Scientist: The target is a DUF6915 domain-containing protein from Caudoviricetes: MKPYLHGRIHAAKYGGNPNDYADIDDFIDSSKATFPDFRHRAILHSAFGCFIVEQMFGRTRVNSAGLTYSPRDVAEDHIIQDLGFIPTVESYLENMTPQSWMSGTGKQNNKTTKFISLVD

The starting design is a 63-residue minibinder: MSELLRKYMAVPEDQGDLRLEILMELAEEYRDQLESDEAFERYLAFLDEMREEYLQRKEEENQ

Co-folded model of the target and the binder:
């Protein structure tokens, strides 16, 4: 999902403007520049990413409309919008073959782009 | 923690190796949320392998 579409959904739920949430949405998506495939989600589209958002942006924040919201809730919503649930780090590690939920497009390939050190 | 996060956001998008290094440091702050020390070690190895793959891919693209 494109970052501005996430922002529109957040604004509908928490008020304010889509741009109020752009820094959170951009952070969760920040690994896209590093990896062109589903692996960009394995780092920050996770409970780990939500933990970092809470540390980075605080437990509560005020939007441009003066309404209080949770940065962690925004990160969780972002991930759910992309994946349908919030994977744990352990979930990614246990499922280090390509899964349809990681990208929304691909089935497992016989030669994955996953690194070898996590697989026997 | 907030200093590492500020550093992460300041890293240019084309320096994914540095971003991954900072994420490995942040994962140490997350260690207590993981089920085991084994899970933590596997996660660090995963991040480090992604960092090495990024560097190799970037070097090949620049040739």
């Amino acid at each position: 999902m494109k970052p501005y579409l996430h922002g529109r959904i957040h604004a509908a739920k928490y008020g304010g403007n889509p741009n109020d949430y752009a820094d959170i949405d951009d952070f969760i998506d920040s690994s896209k520049a590093t990896f062109p495939d589903f692996r960009h989600r394995a780092i920050l589209h996770s409970a780990f990413g939500c933990f970092i958002v809470e540390q980075m942006f605080g437990r509560t924040r005020v939007n441009s409309a003066g309404l209080t919201y949770s940065p962690r809730d925004v990160a969780e919503d972002h991930i759910i919008q992309d994946l349908g649930f919030i994977p744990t780090v352990e979930s990614y590690l246990e499922n280090m073959t390509p899964q349809s939920w990681m990208s929304g497009t691909g089935k497992q390939n016989n030669k994955t782009t996953k690194f070898i050190s996590l697989v026997d | 923690m907030s200093e590492l996060l500020r550093k992460y956001m300041a890293v240019p998008e084309d320096q994914g190796d540095l971003r991954l290094e900072i994420l490995m440091e942040l994962a140490e702050e997350y260690r207590d949320q993981l089920e085991s020390d084994e899970a933590f070690e596997r996660y660090l190895a995963f991040l480090d392998e992604m960092r090495e793959e990024y560097l190799q891919r970037k070097e090949e693209e620049n040739q």

Where do they meet?

Colleague: The binder's three helices cover a largely hydrophobic surface that includes target F27, F35, I43, F48, F51, M56, V89 and L93, with polar partners in S30, T34, R39 and E90. Every structure and effect on binding here is computed rather than measured.

Scientist: What does the replacement A39V do in helix 3?

Colleague: Predicted binding is stronger, and this design becomes the running best. Alanine only grazes target E90 and L93, whereas valine rests against E90, perhaps filling a small gap. Binder L26 also picks up target I52.

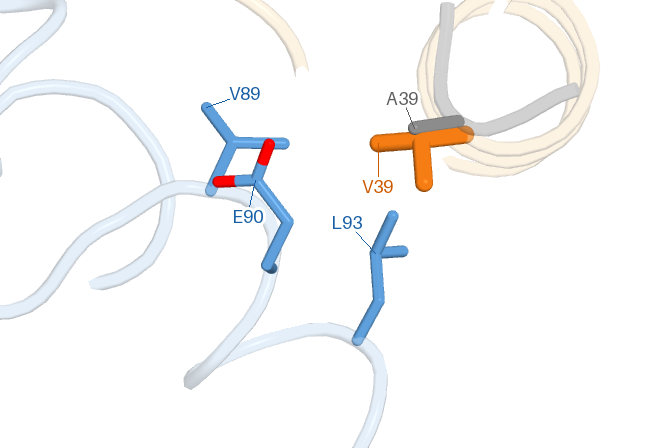
A39V near target V89, E90 and L93, with the old side chain gray, the new one orange and target residues blue. Here and below, any dashes link polar atoms that lie close in one sampled model; the description keeps to bonds found in a majority of the models.

Scientist: And R19F+L34F, in helix 2 and the following loop?

Colleague: That design is far less likely to bind, by the model. Binder R19 hydrogen-bonds to the backbone of target S30, and binder L34 touches target V89. Phenylalanine cannot make that bond and may crowd the loop, but without a reliable structure the cause stays open.

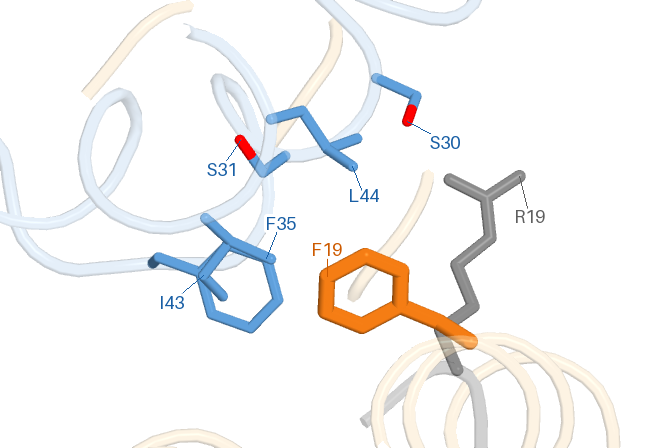
R19F laid onto the earlier pose, near target S30, S31 and F35.

Scientist: What about Y8F+E29F, in helices 1 and 2?

Colleague: Predicted binding is essentially unchanged, so neither is kept. Position 8 loses its hydroxyl's bond to target S30 but keeps F27 and adds M56. Position 29 meets target F51 either way. A new hydrogen bond from binder R19 to target S30 may compensate.

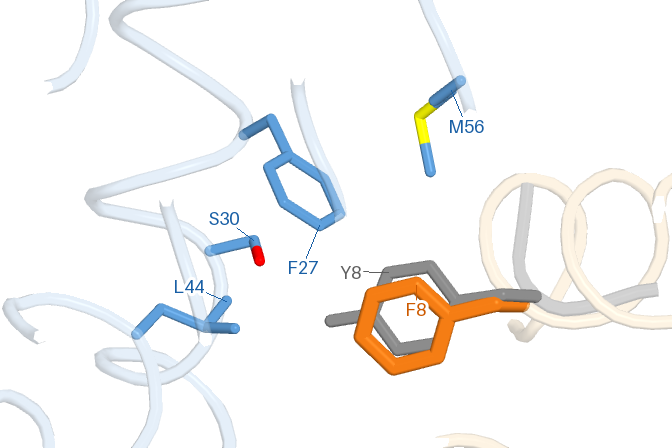
Y8F near target F27, S30 and M56.

Scientist: How does L20F fare in helix 2?

Colleague: It gives a poorer predicted binder. Leucine lies against target F35, while phenylalanine meets T34 and I43 instead. The larger ring may not fit where leucine does.

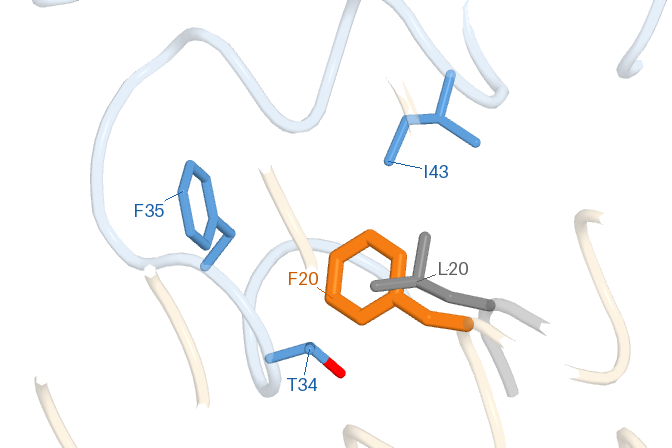
L20F near target T34, F35 and I43.

Scientist: What happens with L34A+V39A?

Colleague: Predicted binding is weaker. Position 34 no longer reaches target V89, and position 39 goes back to grazing target E90 and L93. Undoing the helpful valine probably contributes, so the cost of L34A itself is unclear.

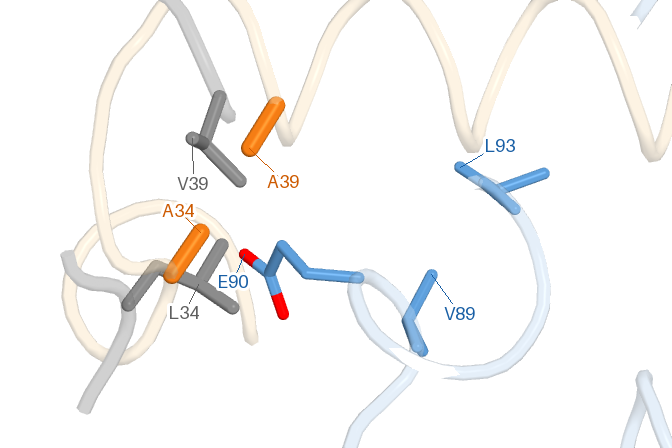
L34A+V39A near target V89, E90 and L93.

Scientist: And L26N, in helix 2?

Colleague: It is predicted to destabilize the complex. Leucine touches target F48 and I52, while asparagine finds no lasting partner. A polar amide is probably a poor match for those oily side chains.

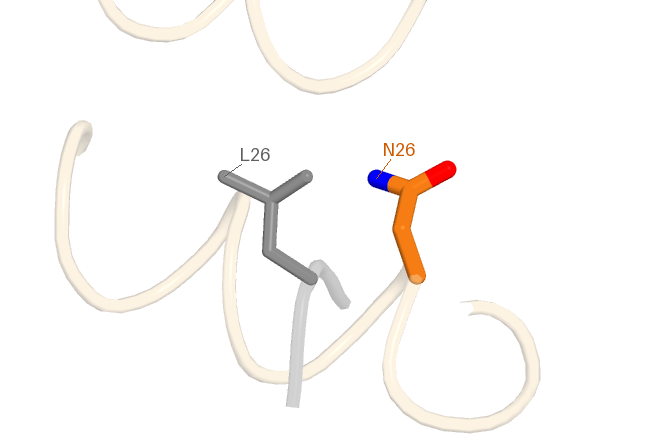
L26N, with the old binder laid onto the new pose and no target residue close enough to draw.

Scientist: Suppose M9W, in helix 1, is paired with L34A?

Colleague: M9W+L34A is a poorer predicted binder. Position 9 trades target M56 for D26, F27 and S30, and position 34 lets go of target V89. Binder R19 also loses its bond to the target S30 backbone. Tryptophan's new contacts apparently do not make up for the losses.

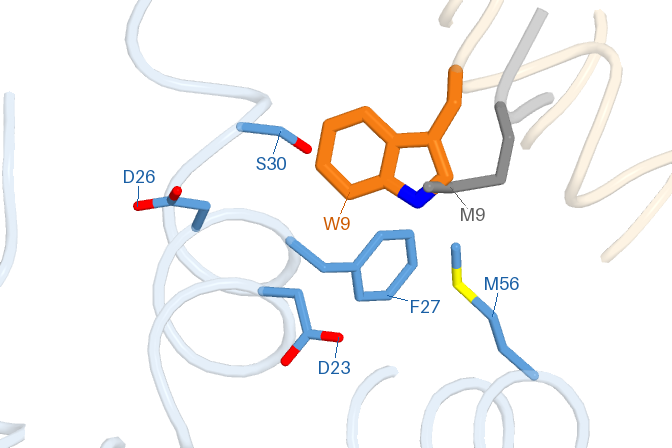
M9W near target D26, F27, S30 and M56.

Scientist: What does L20K do?

Colleague: It weakens predicted binding. Lysine still touches target F35, but putting a charge beside that ring is probably costly. The hydrogen bond to the target T34 backbone also passes from binder R57 to binder R51.

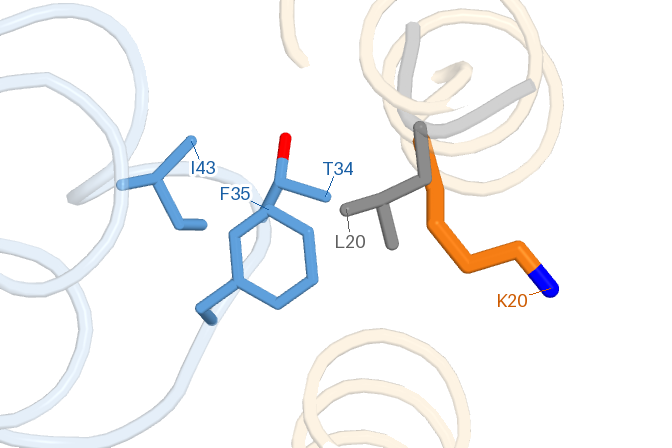
L20K near target T34, F35 and I43.

Scientist: How about L23M+R42Y, in helices 2 and 3?

Colleague: Predicted binding is about level, and the running best stands. Methionine settles against target I43 and L44, which leucine only brushes. Tyrosine keeps target L93 and adds M102, but forfeits arginine's hydrogen bond to the L93 backbone. Gains and losses may cancel.

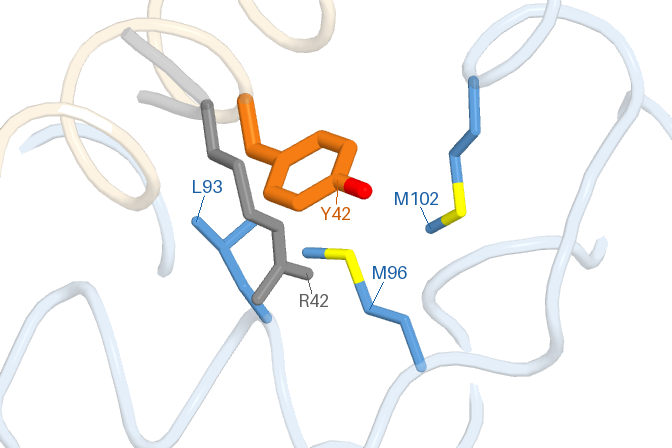
R42Y near target L93, M96 and M102.

Scientist: And M1F+F46L, at the N-terminus and in helix 3?

Colleague: By the model, this design is less likely to bind. Position 1 adds target F51 to Q55, while position 46 exchanges target A42 and M96 for L93. Leucine may fill that hydrophobic spot less well than a ring, though the effects cannot be separated.

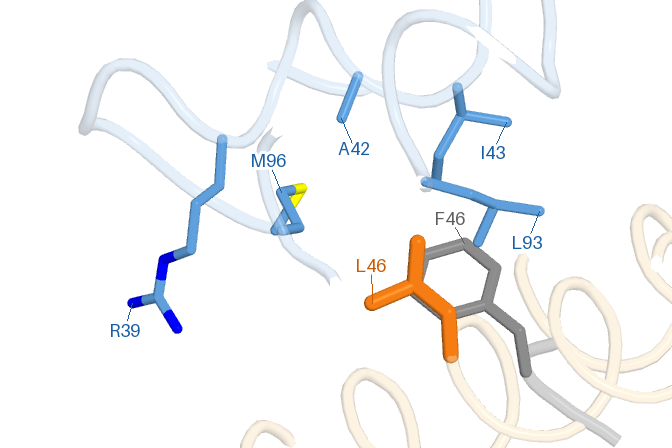
F46L near target A42, L93 and M96.

Scientist: What comes of M9I+A27D, in helices 1 and 2?

Colleague: Predicted binding is far weaker. In the running best, position 9 touches target M56 and position 27 touches target F48. Aspartate could bury a charge against that ring, and branched isoleucine might fit badly, but the new complex is too uncertain to tell.

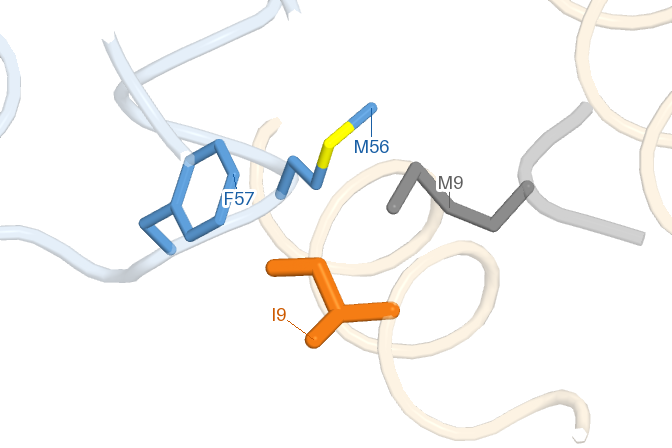
M9I laid onto the earlier pose, near target M56 and F57.

Scientist: And Y43K, in helix 3?

Colleague: It makes a far poorer predicted binder. Tyrosine sits among target F48, V89 and L93, and with lysine the binder has no dependable placement. This nonpolar patch probably cannot repay the cost of stripping water from a charge.

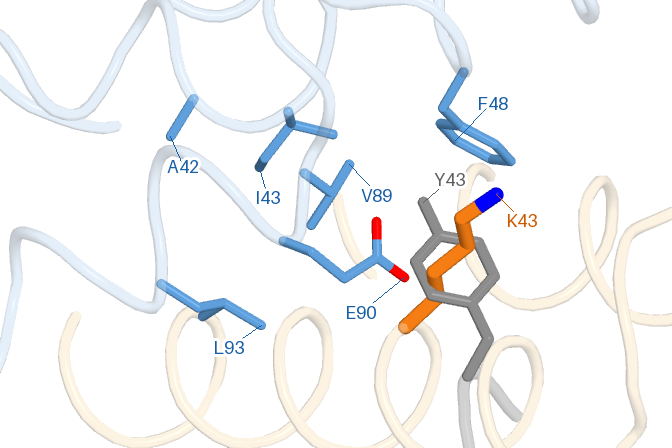
Y43K near target F48, V89 and L93.

Scientist: What about E13Q+L23K, in the loop after helix 1 and in helix 2?

Colleague: The pair is predicted to destabilize the complex greatly, leaving its arrangement uncertain. Binder E13 touches target A33, and binder L23 lies at the edge of contact with target I43, L44, F48 and I52. Lysine among those hydrophobic residues is the likelier problem, though E13Q may contribute.

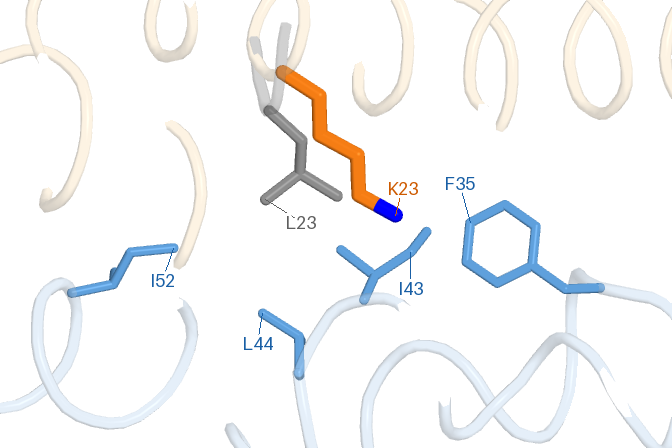
L23K laid onto the earlier pose, near target I43, L44 and I52.

Scientist: How does M1P+Y43M fare?

Colleague: It is a better predicted binder and becomes the running best. Proline largely withdraws from target Q55. Methionine at 43 keeps target F48 and V89 and swaps L93 for target I43, so a flexible nonpolar chain may suit this patch. Elsewhere, binder F46 gains target I43 as binder L47 loses it. Neither replacement can be credited alone.

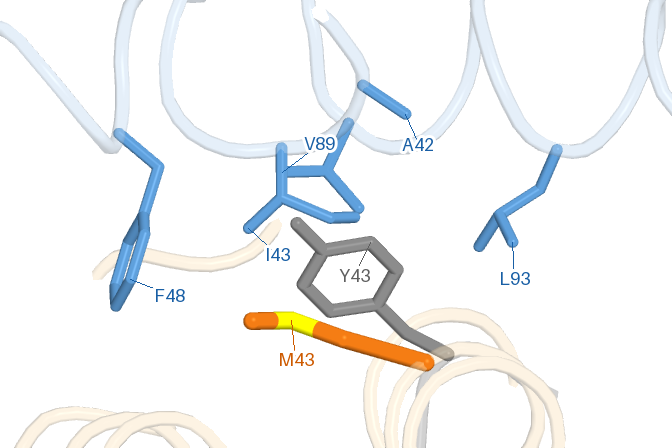
Y43M near target I43, F48, V89 and L93.

Scientist: And M9A+L23M?

Colleague: Together they are predicted to stabilize the complex, and both carry forward. Alanine keeps target F27 while giving up M56. Methionine at 23 reaches target I43 and L44, where leucine only skims L44. That reach may help, but L23M brings no net gain alongside R42Y, so its own share is uncertain.

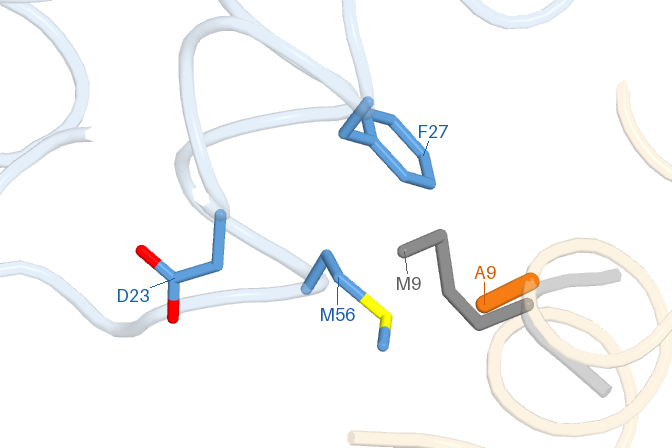
M9A near target D23, F27 and M56.

Scientist: What happens with G16P+L20Y, both in helix 2?

Colleague: Predicted binding is much weaker. Position 16 hardly meets target T34 either way. Tyrosine keeps T34 but loses target F35, and binder E13 leaves target A33. A ring at 20 may again fit badly, and proline could strain the backbone.

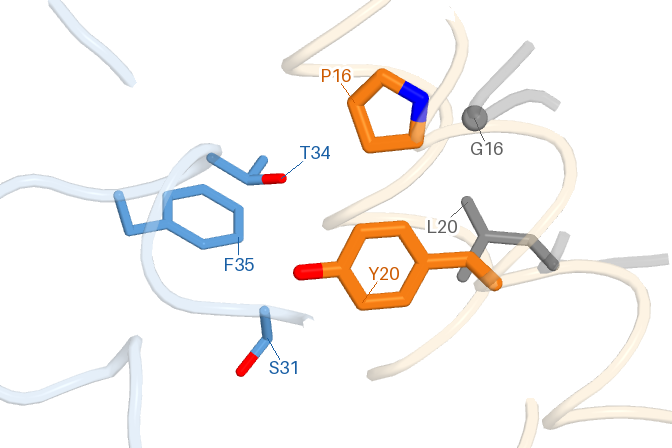
G16P+L20Y near target S31, T34 and F35.

Scientist: What does V39L do?

Colleague: The design is less likely to bind, by the model. Leucine touches target V89 and E90 just as valine does, but binder L34 loses V89. The larger side chain may crowd its neighbor out.

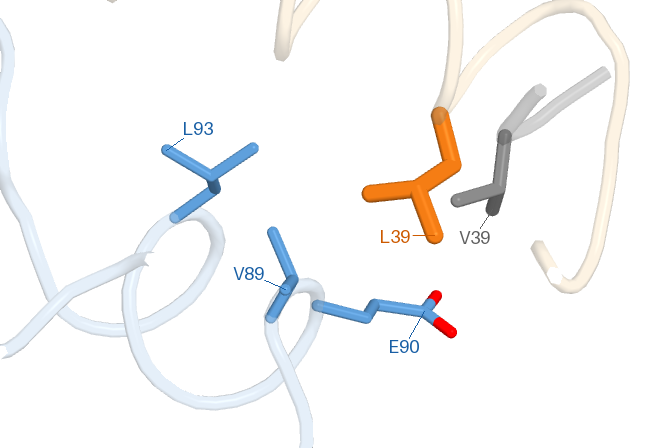
V39L near target V89, E90 and L93.

Scientist: And M50H+R57S, in helix 3?

Colleague: Predicted binding is weaker. Histidine retains methionine's contacts with target F35 and R39. Serine loses arginine's hydrogen bond to the target T34 backbone and its contact with F35. Those losses, or histidine's polarity, may outweigh removing a positive charge near target R39.

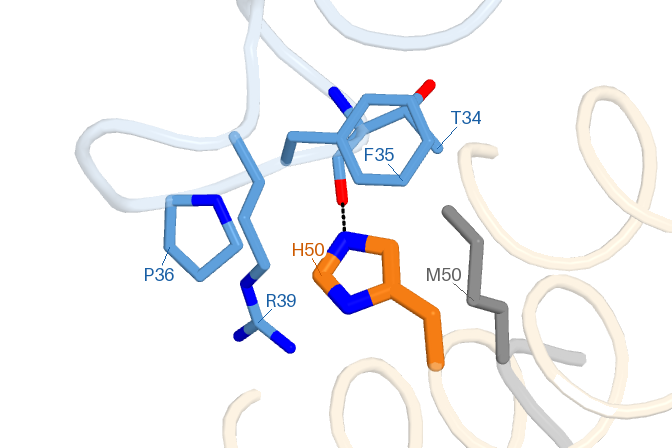
M50H near target F35 and R39.

Scientist: Which design is best overall?

Colleague: The one with M1P+M9A+L23M+A39V+Y43M, a far better predicted binder than the start, with a confidently modelled interface: PSELLRKYAAVPEDQGDLRLEIMMELAEEYRDQLESDEVFERMLAFLDEMREEYLQRKEEENQ

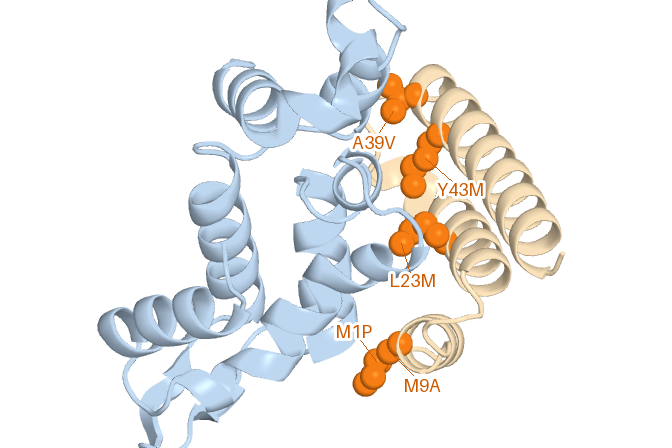
The final complex, with the target pale blue, the binder pale orange and side chains that differ from the start as orange spheres.

Scientist: So what does this target want from a binder?

Colleague: The predictions favor nonpolar side chains of well-matched size. Valine at binder 39, against target V89 and E90, beats both alanine and leucine. Leucine at 20, against target F35, beats phenylalanine and lysine. Methionines at 23 and 43 together cover target I43, L44, F48 and V89, although they, like binder P1 and A9, have support only from paired replacements. Leucine is preferred to asparagine at 26, and paired replacements tentatively support keeping binder L34, F46 and M50.

Around that core, the favored design keeps hydrogen bonds from binder Y8 to target S30, and from binder E35, R42 and R57 to the target backbone at E90, L93 and T34, respectively. Salt bridges join binder R42 to target E94 and binder E53 to target R39.

The predictions argue against extra bulk at binder 20 and 39, and against charges facing the hydrophobic surface: clearly lysine at 20 and 43, and probably lysine at 23 and aspartate at 27.